# Nanobody substitutions against an SCP2 domain-containing protein

A helical valine, ringed by hydrophobic nanobody side chains, marks this site on the SCP2 domain-containing protein from Candidatus Marsarchaeota. All structures and changes in binding described here are computed predictions, not measurements.

Target sequence: MSAFTRIYVTIWLILFVSQTSKLLFPSKEWAQAFTQELEHDQDFKKVASGWAWRVVVRITELPDELAKSFGSKSIGLMLDLLNSKCVECKLVSEKEAAKIPYKLTASYNVWLKVLKQELEPYQALVTGKINLRGDLPRITRFSDAALMIVRAMAKVGCSN

Starting nanobody: QVQLQESGGGLVQAGGSLRLSCAASGRTFGIIINGWFRQAPGTEREFVAAIFPSSGSTYYADSVKGRFTISIDKAKNTVYLQMNSLKPEDTAVYYCAAIVLDDNSPSQRYWGQGTQVTVSS

In silico complex, binder last:
């Protein structure tokens, strides 16, 4: 068997495995998968239609290895939304996350329970395990939008 | 600040019905999620039902689906839990909860004092 054939088989296996595996949370790859999931979410489109706003998913109490990697015990996943389309979805520092007015905040372990479907999104919200922050004129629409965002996150899941 | 008061608990035979009420007072326009929870002795407080007042969407624990109905009267700032086909395992103290947002503050969760429901066989 030629070295050429082994290289192509190896590349194919790497690409196949990456396409079929759930992703580590949080990561750039996870954020990209979440963007795709949210853009296909019709319930979110109904709630977010006609709005231009920025939301951050804040992840606190990161485990030591991730905290060292990110340089902080907290990190954000920023959603830049225009007419229900996520124009940009990326990881941001705690400092950048603090400037974003609409926030969904929970610990790393709470987010993992949601992503692994061990905690239903509506339960996480109604128990206060996911904390909400937003302005008063949009407060009621924000709770429904928050639920749709967390549901989309749970559909993406994670490999952690 | 929001205050919650439950009422309507009591003793009922298995198969019977009760309707719980949760009256909210204070800054009630900030309420964005309402819920019911219950706690039996020696257990953790468990989720029963939730309503999102803006959309009217409702959610239930599997153990109560089809038997319990959460509803809201926004004009009275009152949330209800209609409990039908009650079973002895429904015996618990029932608590209402509210998630309240205010400008530039993290959301806060408020609890009522609780109302006892006892279902006899």
């Amino acid at each position: 068997m030629s070295a050429f054939t082994r290289i192509y088989v190896t590349i194919w296996l790497i690409l196949f495995v990456s396409q079929t595996s759930k992703l580590l949370f949080p990561s750039k790859e996870w954020a990209q998968a979440f963007t795709q999931e949210l853009e296909h979410d019709q319930d979110f489109k109904k709630v977010a239609s006609g709005w231009a706003w920025r939301v951050v998913v804040r992840i606190t109490e990161l485990p030591d290895e991730l905290a060292k990697s990110f340089g902080s015990k907290s990190i954000g996943l920023m959603l830049d939304l225009l007419n229900s389309k996520c124009v940009e979805c990326k990881l941001v520092s705690e400092k950048e996350a603090a400037k974003i007015p609409y926030k969904l905040t929970a610990s790393y372990n709470v987010w993992l329970k949601v992503l692994k479907q061990e905690l239903e999104p509506y339960q996480a919200l109604v128990t206060g395990k996911i904390n909400l922050r937003g302005d008063l004129p949009r407060i009621t629409r924000f709770s429904d939008a928050a639920l749709m965002i967390v549901r989309a996150m749970a559909k993406v899941g994670c490999s952690n | 600040q929001v205050q919650l008061q439950e009422s309507g608990g009591g003793l009922v035979q298995a198969g019977g019905s009760l309707r719980l009420s949760c009256a909210a007072s204070g800054r009630t326009f900030g309420i964005i999620i309402n819920g019911w929870f219950r706690q039996a002795p020696g257990t953790e407080r468990e989720f029963v039902a939730a309503i999102f007042p803006s959309s009217g969407s409702t959610y239930y624990a599997d153990s109560v689906k089809g038997r319990f109905t959460i509803s809201i009267d926004k004009a009275k700032n009152t949330v209800y839990l209609q409990m039908n086909s009650l079973k002895p395992e429904d015996t618990a103290v029932y608590y209402c909860a509210a998630i309240v947002l205010d400008d530039n503050s993290p959301s806060q969760r408020y609890w009522g004092q609780g109302t006892q429901v006892t279902v006899s066989s």

That valine is target V126, which meets binder I33, F37, F47, A50 and I99. The binder's CDR2 loop lies against the target helix bearing D144 and L147, while CDR3 follows the target strand from N131 to R133. Numbering is sequential along each chain, not by an antibody scheme, and every substitution is in the binder.

## N34V/I99R

N34 in CDR1 grazes target V126, and I99 in CDR3 rests against it. What happens when they become valine and arginine?

The mutant scores below the starting design, which remains the running best. V34 has no lasting contact, R99 lies against target G128 instead of V126, and binder S107 stops packing against target L132. A charged side chain is probably a poor substitute for isoleucine beside valine.

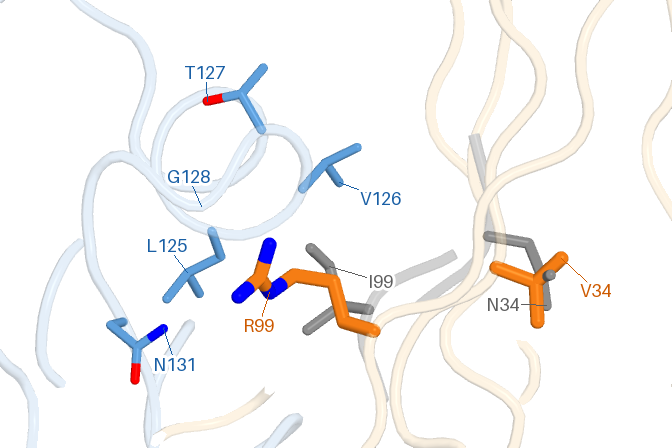
N34V/I99R near target V126 and G128, with old side chains gray, new ones orange and target residues blue. Dashes in these pictures mark polar contacts in a single prediction; the discussion ignores those that don't recur across predictions.

## N34V/F52N/S55Y/N104D

In CDR2, F52 covers target L125, S143 and L147, and S55 hydrogen-bonds to D144. In CDR3, the N104 backbone bonds to target R133. How does replacing them, along with N34, turn out?

The predicted loss is large, and no reliable binding pose emerges. Small, polar asparagine may leave the target's leucines uncovered, though any of the substitutions could contribute.

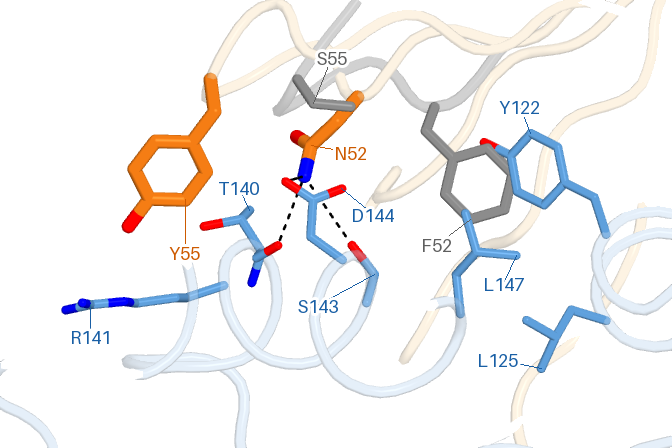
F52N and S55Y beside target L125, S143, D144 and L147.

## F52T/Y59W/S105D/P106F

CDR2's F52 and Y59 share target L147, and Y59 also meets target Y122. In CDR3, S105 skims the target strand and P106 leans on its R133. What does changing all four do?

It is expected to hurt badly, leaving the nanobody without a dependable placement. Losing the F52 ring is again a plausible cause, but there are no new contacts to confirm it.

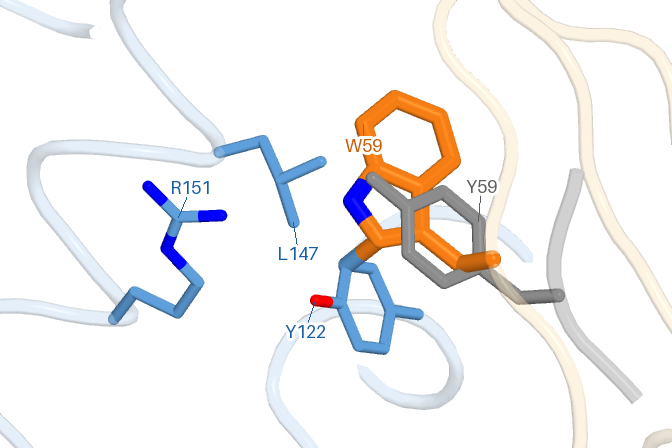
Y59W with target Y122, L147 and R151.

## N34S/S54R/Y59R/S107H

S54 in CDR2 touches target T140 and hydrogen-bonds to D144, while S107 in CDR3 bonds to target N131 and L132. What if both grow larger, with serine at 34 and arginine at 59?

The modelled interaction gets much weaker, and the pose is uncertain. Histidine may crowd the strand, and arginine may not reproduce the ring packing of Y59.

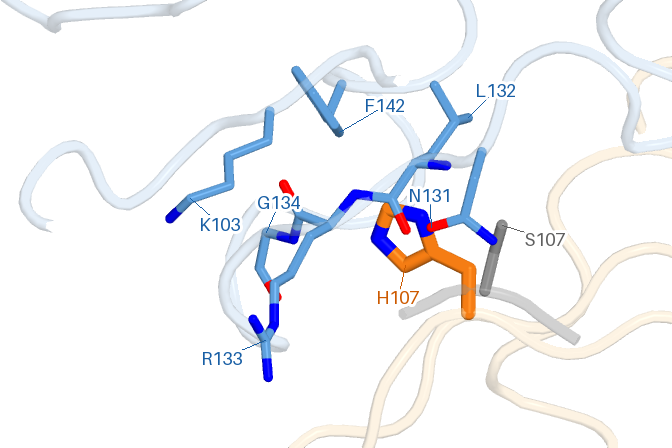
S107H overlaid on the earlier pose, near target N131, L132 and R133.

## S54Y/Y59M/S105N/R109L

R109 in CDR3 lies against target T127 and hydrogen-bonds to its backbone. How does leucine fare there, combined with changes at S54 (by target D144), Y59 (by Y122) and S105 (by R133)?

This mutant scores far below the starting design and has no trustworthy pose. Added bulk at 54 or the missing ring at 59 could be responsible, but neither is tested alone.

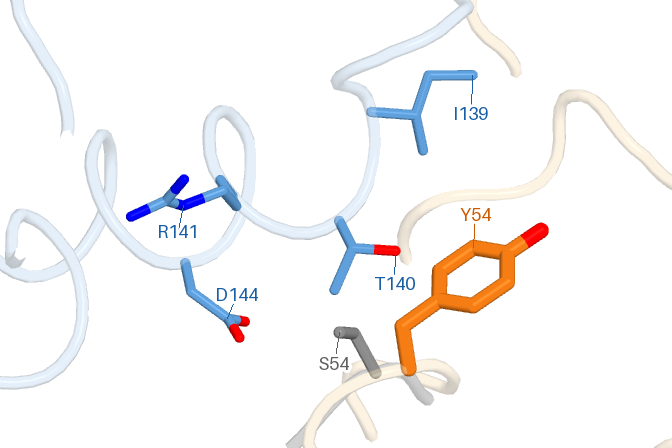
S54Y beside target T140, R141 and D144.

## L101V/N104G/S105R/P106G

Within CDR3, L101 contacts target L132 and I139, the N104 backbone bonds to target R133, and P106 packs against that arginine while S105 only brushes it. What follows from remodelling this stretch?

The set is predicted to be beneficial and becomes the running best. V101 meets target L136 and I139, and the backbones of both G104 and R105 bond to target R133. G106 makes only glancing contact, and framework F47 loses target Q123. The loop may fit the strand better, although no single substitution can take the credit.

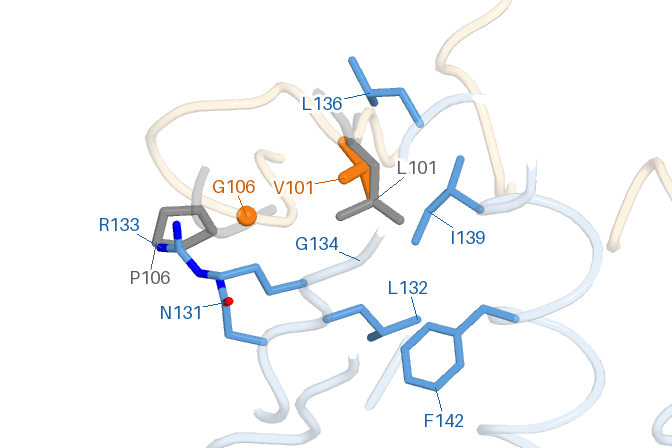
L101V and P106G with target L132, R133, L136 and I139.

## I32F/S54G

I32 in CDR1 nestles among target L132, I139, T140 and S143, and S54 bonds to target D144. What comes of enlarging the first and shrinking the second?

The result is a predicted loss against the running best. F32 keeps only target L132 and S143, and G54 gives up the hydrogen bond. Binder A50 also parts from target V126, and F52 from target L125, suggesting that the new ring displaces neighboring packing.

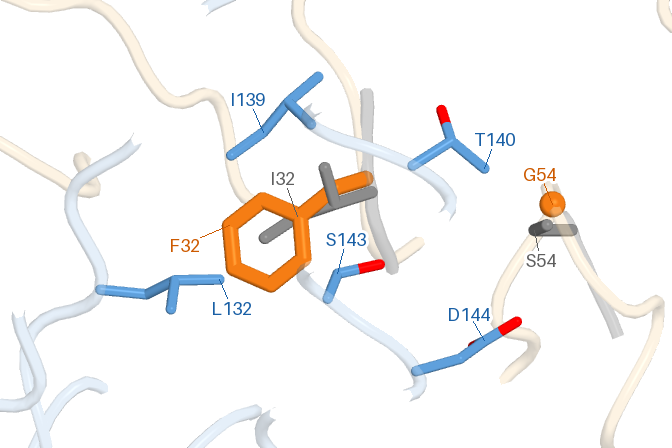
I32F/S54G near target I139, T140, S143 and D144.

## S54G/G106P/R109L

S54 still engages target T140 and D144, G106 skims the strand, and R109 bonds to the backbone of target T127. How does glycine at 54 do alongside proline at 106 and leucine at 109?

The modelled interaction gets stronger, so all three enter the running best. P106 regains target R133, and L109 packs against target T127 without a hydrogen bond. Binder F29 and D103 pick up contacts with target L136 as V101 leaves it. Since G54 hardly reaches the target, the gain may come from a stiffer, better-seated CDR3.

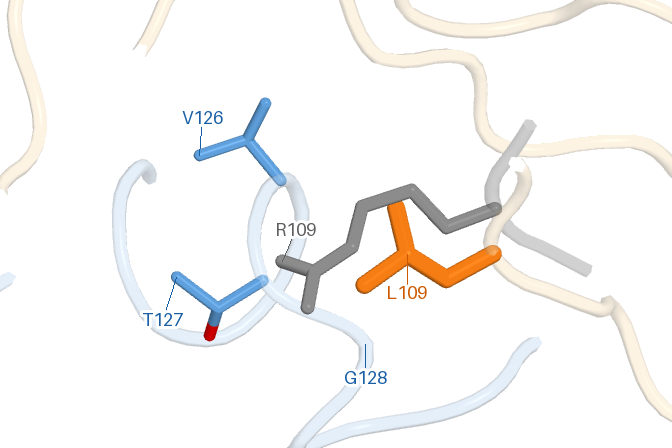
R109L beside target V126, T127 and G128.

## N34R/S107A

N34 lies at the margin of target V126. S107 packs against target L132 and bonds to its backbone through both main chain and hydroxyl. What do arginine and alanine do here?

Together they are predicted to be strongly deleterious. R34 finds no steady partner. A107 keeps the main-chain bond and adds one to target N131, but loses the packing and the hydroxyl bond. That hydroxyl may matter, or the bulky arginine may disturb the binder itself.

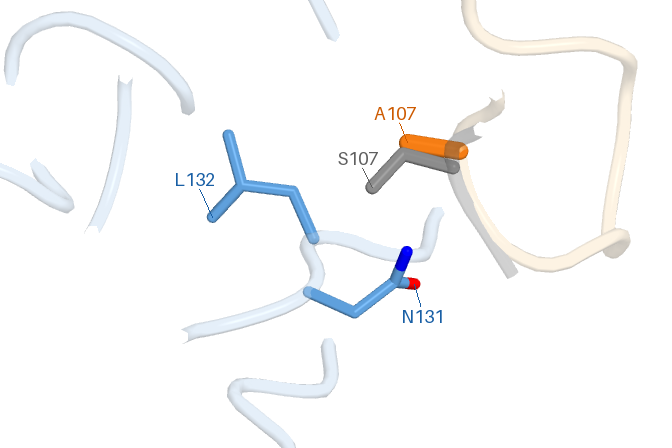
S107A with target N131 and L132.

## F29Y/I33V/Y59V/L109F

In CDR1, F29 touches target L136, and I33 touches target L125 and V126. Y59 spans target Y122 and L147, and L109 meets target T127. What is the effect of resizing these side chains?

The mutant scores far below the running best. Y29 retains its contact and F109 spreads over target V126 to G128, but V33 and F52 lose target L125, V59 loses target L147, and S107 no longer packs against target L132. The valines seem too short to cover the hydrophobic patch.

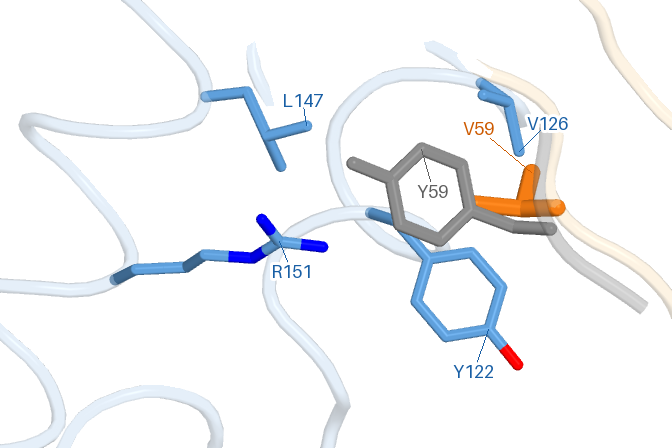
Y59V near target Y122, V126 and L147.

## S55R/Y59W/S107T

S55 hydrogen-bonds to target D144, Y59 sits against target Y122 and L147, and S107 bonds to target L132. What happens if each gets bigger?

A large predicted loss follows, with no credible pose. Threonine's extra methyl could obstruct the strand pairing, or tryptophan could fit poorly at 59, but the effects cannot be separated.

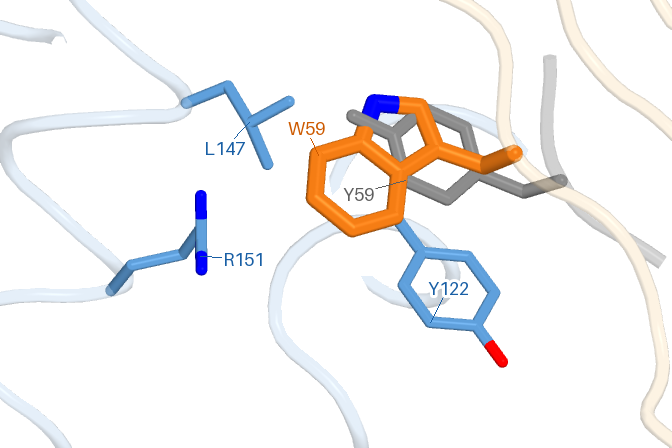
Y59W alongside target Y122, L147 and R151.

## F52L/G54E

F52 now rests on target L125 and L147, while G54 grazes target T140 and D144. How do leucine and glutamate compare at these CDR2 positions?

They are expected to hurt considerably. L52 leaves both target leucines for D144, while E54 and binder I32 gain target T140. Leucine apparently lacks the ring's reach, and the target's aspartate may repel the glutamate.

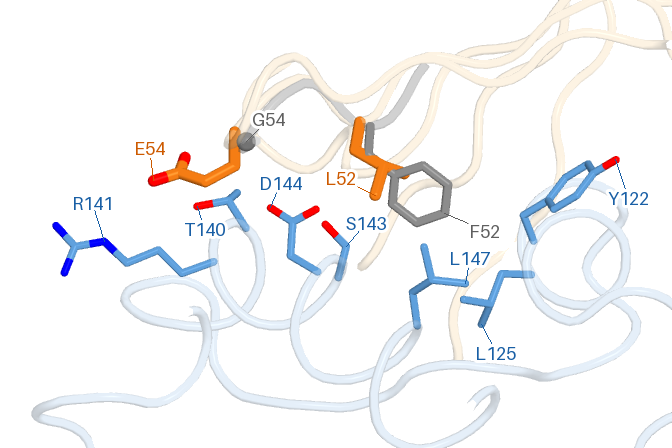
F52L/G54E with target L125, T140, D144 and L147.

## G54H/S55R/Y59W/L109N

G54 and S55 face target D144, Y59 contacts target Y122 and L147, and L109 covers target T127. What results from a bulkier CDR2 and a polar residue at 109?

The modelled interaction gets far weaker. Yet H54 reaches target T140 and R141, R55 forms a salt bridge with target D144, and W59 adds target M148 and R151. N109 does lose its packing, but the contacts do not readily explain so large a drop.

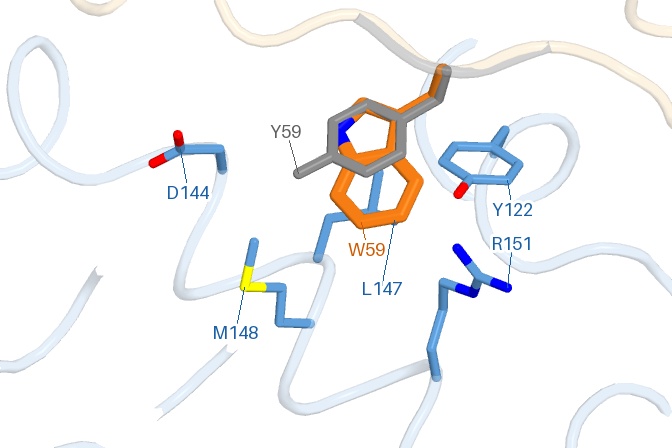
Y59W near target Y122, L147, M148 and R151, with the old binder overlaid on the new pose.

## G30E/F52I/S107Y

G30 in CDR1 brushes target L136, F52 covers target L125 and L147, and S107 pairs with target L132. How does the nanobody respond to glutamate, isoleucine and tyrosine?

Predicted binding falls steeply, and the complex cannot be modelled with confidence. Removing the ring at 52 and pushing one against the strand at 107 are both plausible causes.

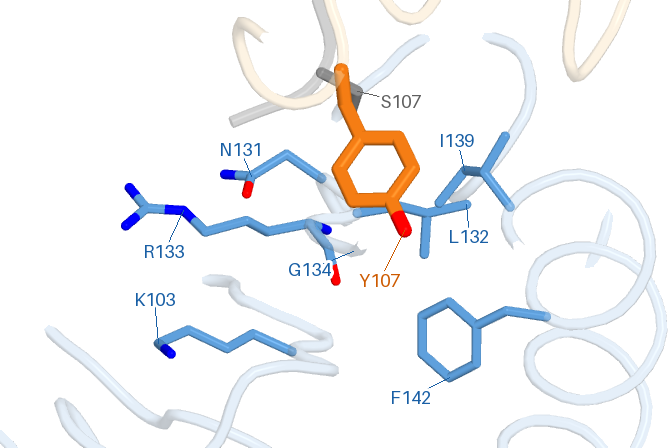
S107Y superimposed on the earlier pose, beside target N131, L132 and R133.

## G35W/A50Y

G35 in CDR1 just reaches target V126, and A50 in CDR2 sits directly against it. What do aromatic side chains bring here?

The pair is predicted to be highly deleterious, with no settled pose. The small originals probably leave a hollow for target V126 that the rings would fill.

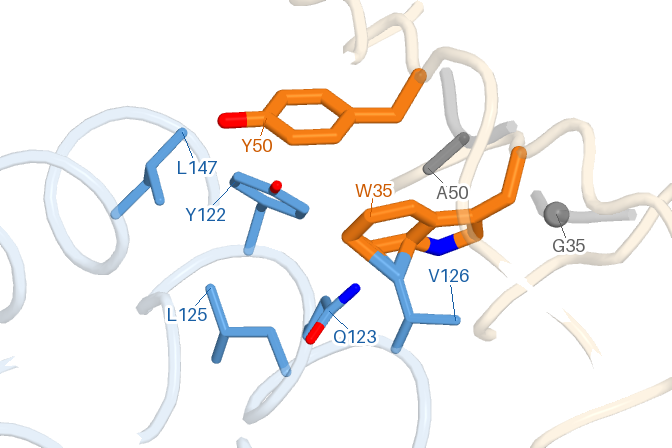
G35W/A50Y around target Y122, L125 and V126.

## P53V/S55R

In CDR2, P53 has no stable target contact, and S55 bonds to target D144 through backbone and side chain. What changes with valine and arginine?

This pair is expected to help and joins the running best. V53 and binder I32 gain target T140. R55 keeps the backbone bond and stretches across target V47, D144 and M148, while binder G104 loses its bond to target R133. No salt bridge appears, so broader packing is the likelier explanation, perhaps aided by removing the proline.

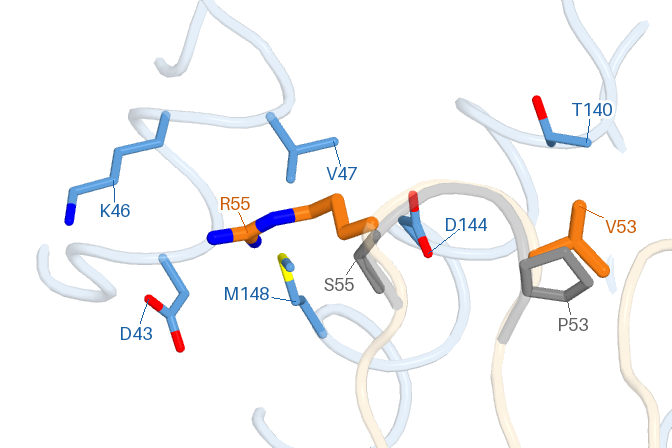
P53V/S55R with target V47, T140, D144 and M148.

## What the predictions favor

The best design overall carries P53V/S54G/S55R/L101V/N104G/S105R/R109L, with proline restored at 106. It scores far above the start, and its interface is predicted with confidence.

Final nanobody: QVQLQESGGGLVQAGGSLRLSCAASGRTFGIIINGWFRQAPGTEREFVAAIFVGRGSTYYADSVKGRFTISIDKAKNTVYLQMNSLKPEDTAVYYCAAIVVDDGRPSQLYWGQGTQVTVSS

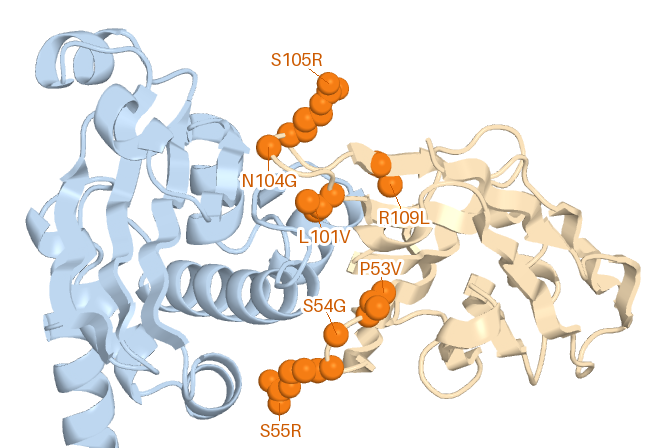
The final complex, with the target pale blue, the binder pale orange and side chains that differ from the start as orange spheres.

The predictions favor a hydrophobic cradle for target V126, built from binder I33, F37, F47 and I99, with small residues at 35 and 50. Beside it, binder F52 and Y59 lay aromatic rings over target Y122, L125 and L147. Every mutant replacing either ring scores far lower, although each also carries other substitutions.

Along the target strand, the preferred binder keeps a small hydroxyl side chain at 107, supported by P106, V101 and L109, while F29 and D103 hold target L136. Around target T140 and D144, it combines branched I32 and V53 with G54 and a long R55. Context matters, since S54G, S55R and R109L each appear in both predicted gains and losses.

The changes to avoid, as far as combined substitutions can show, are bulk at binder positions 35, 50, 54 and 107, a ring at 32, charge at 99, and shorter side chains over the target's L125 and L147.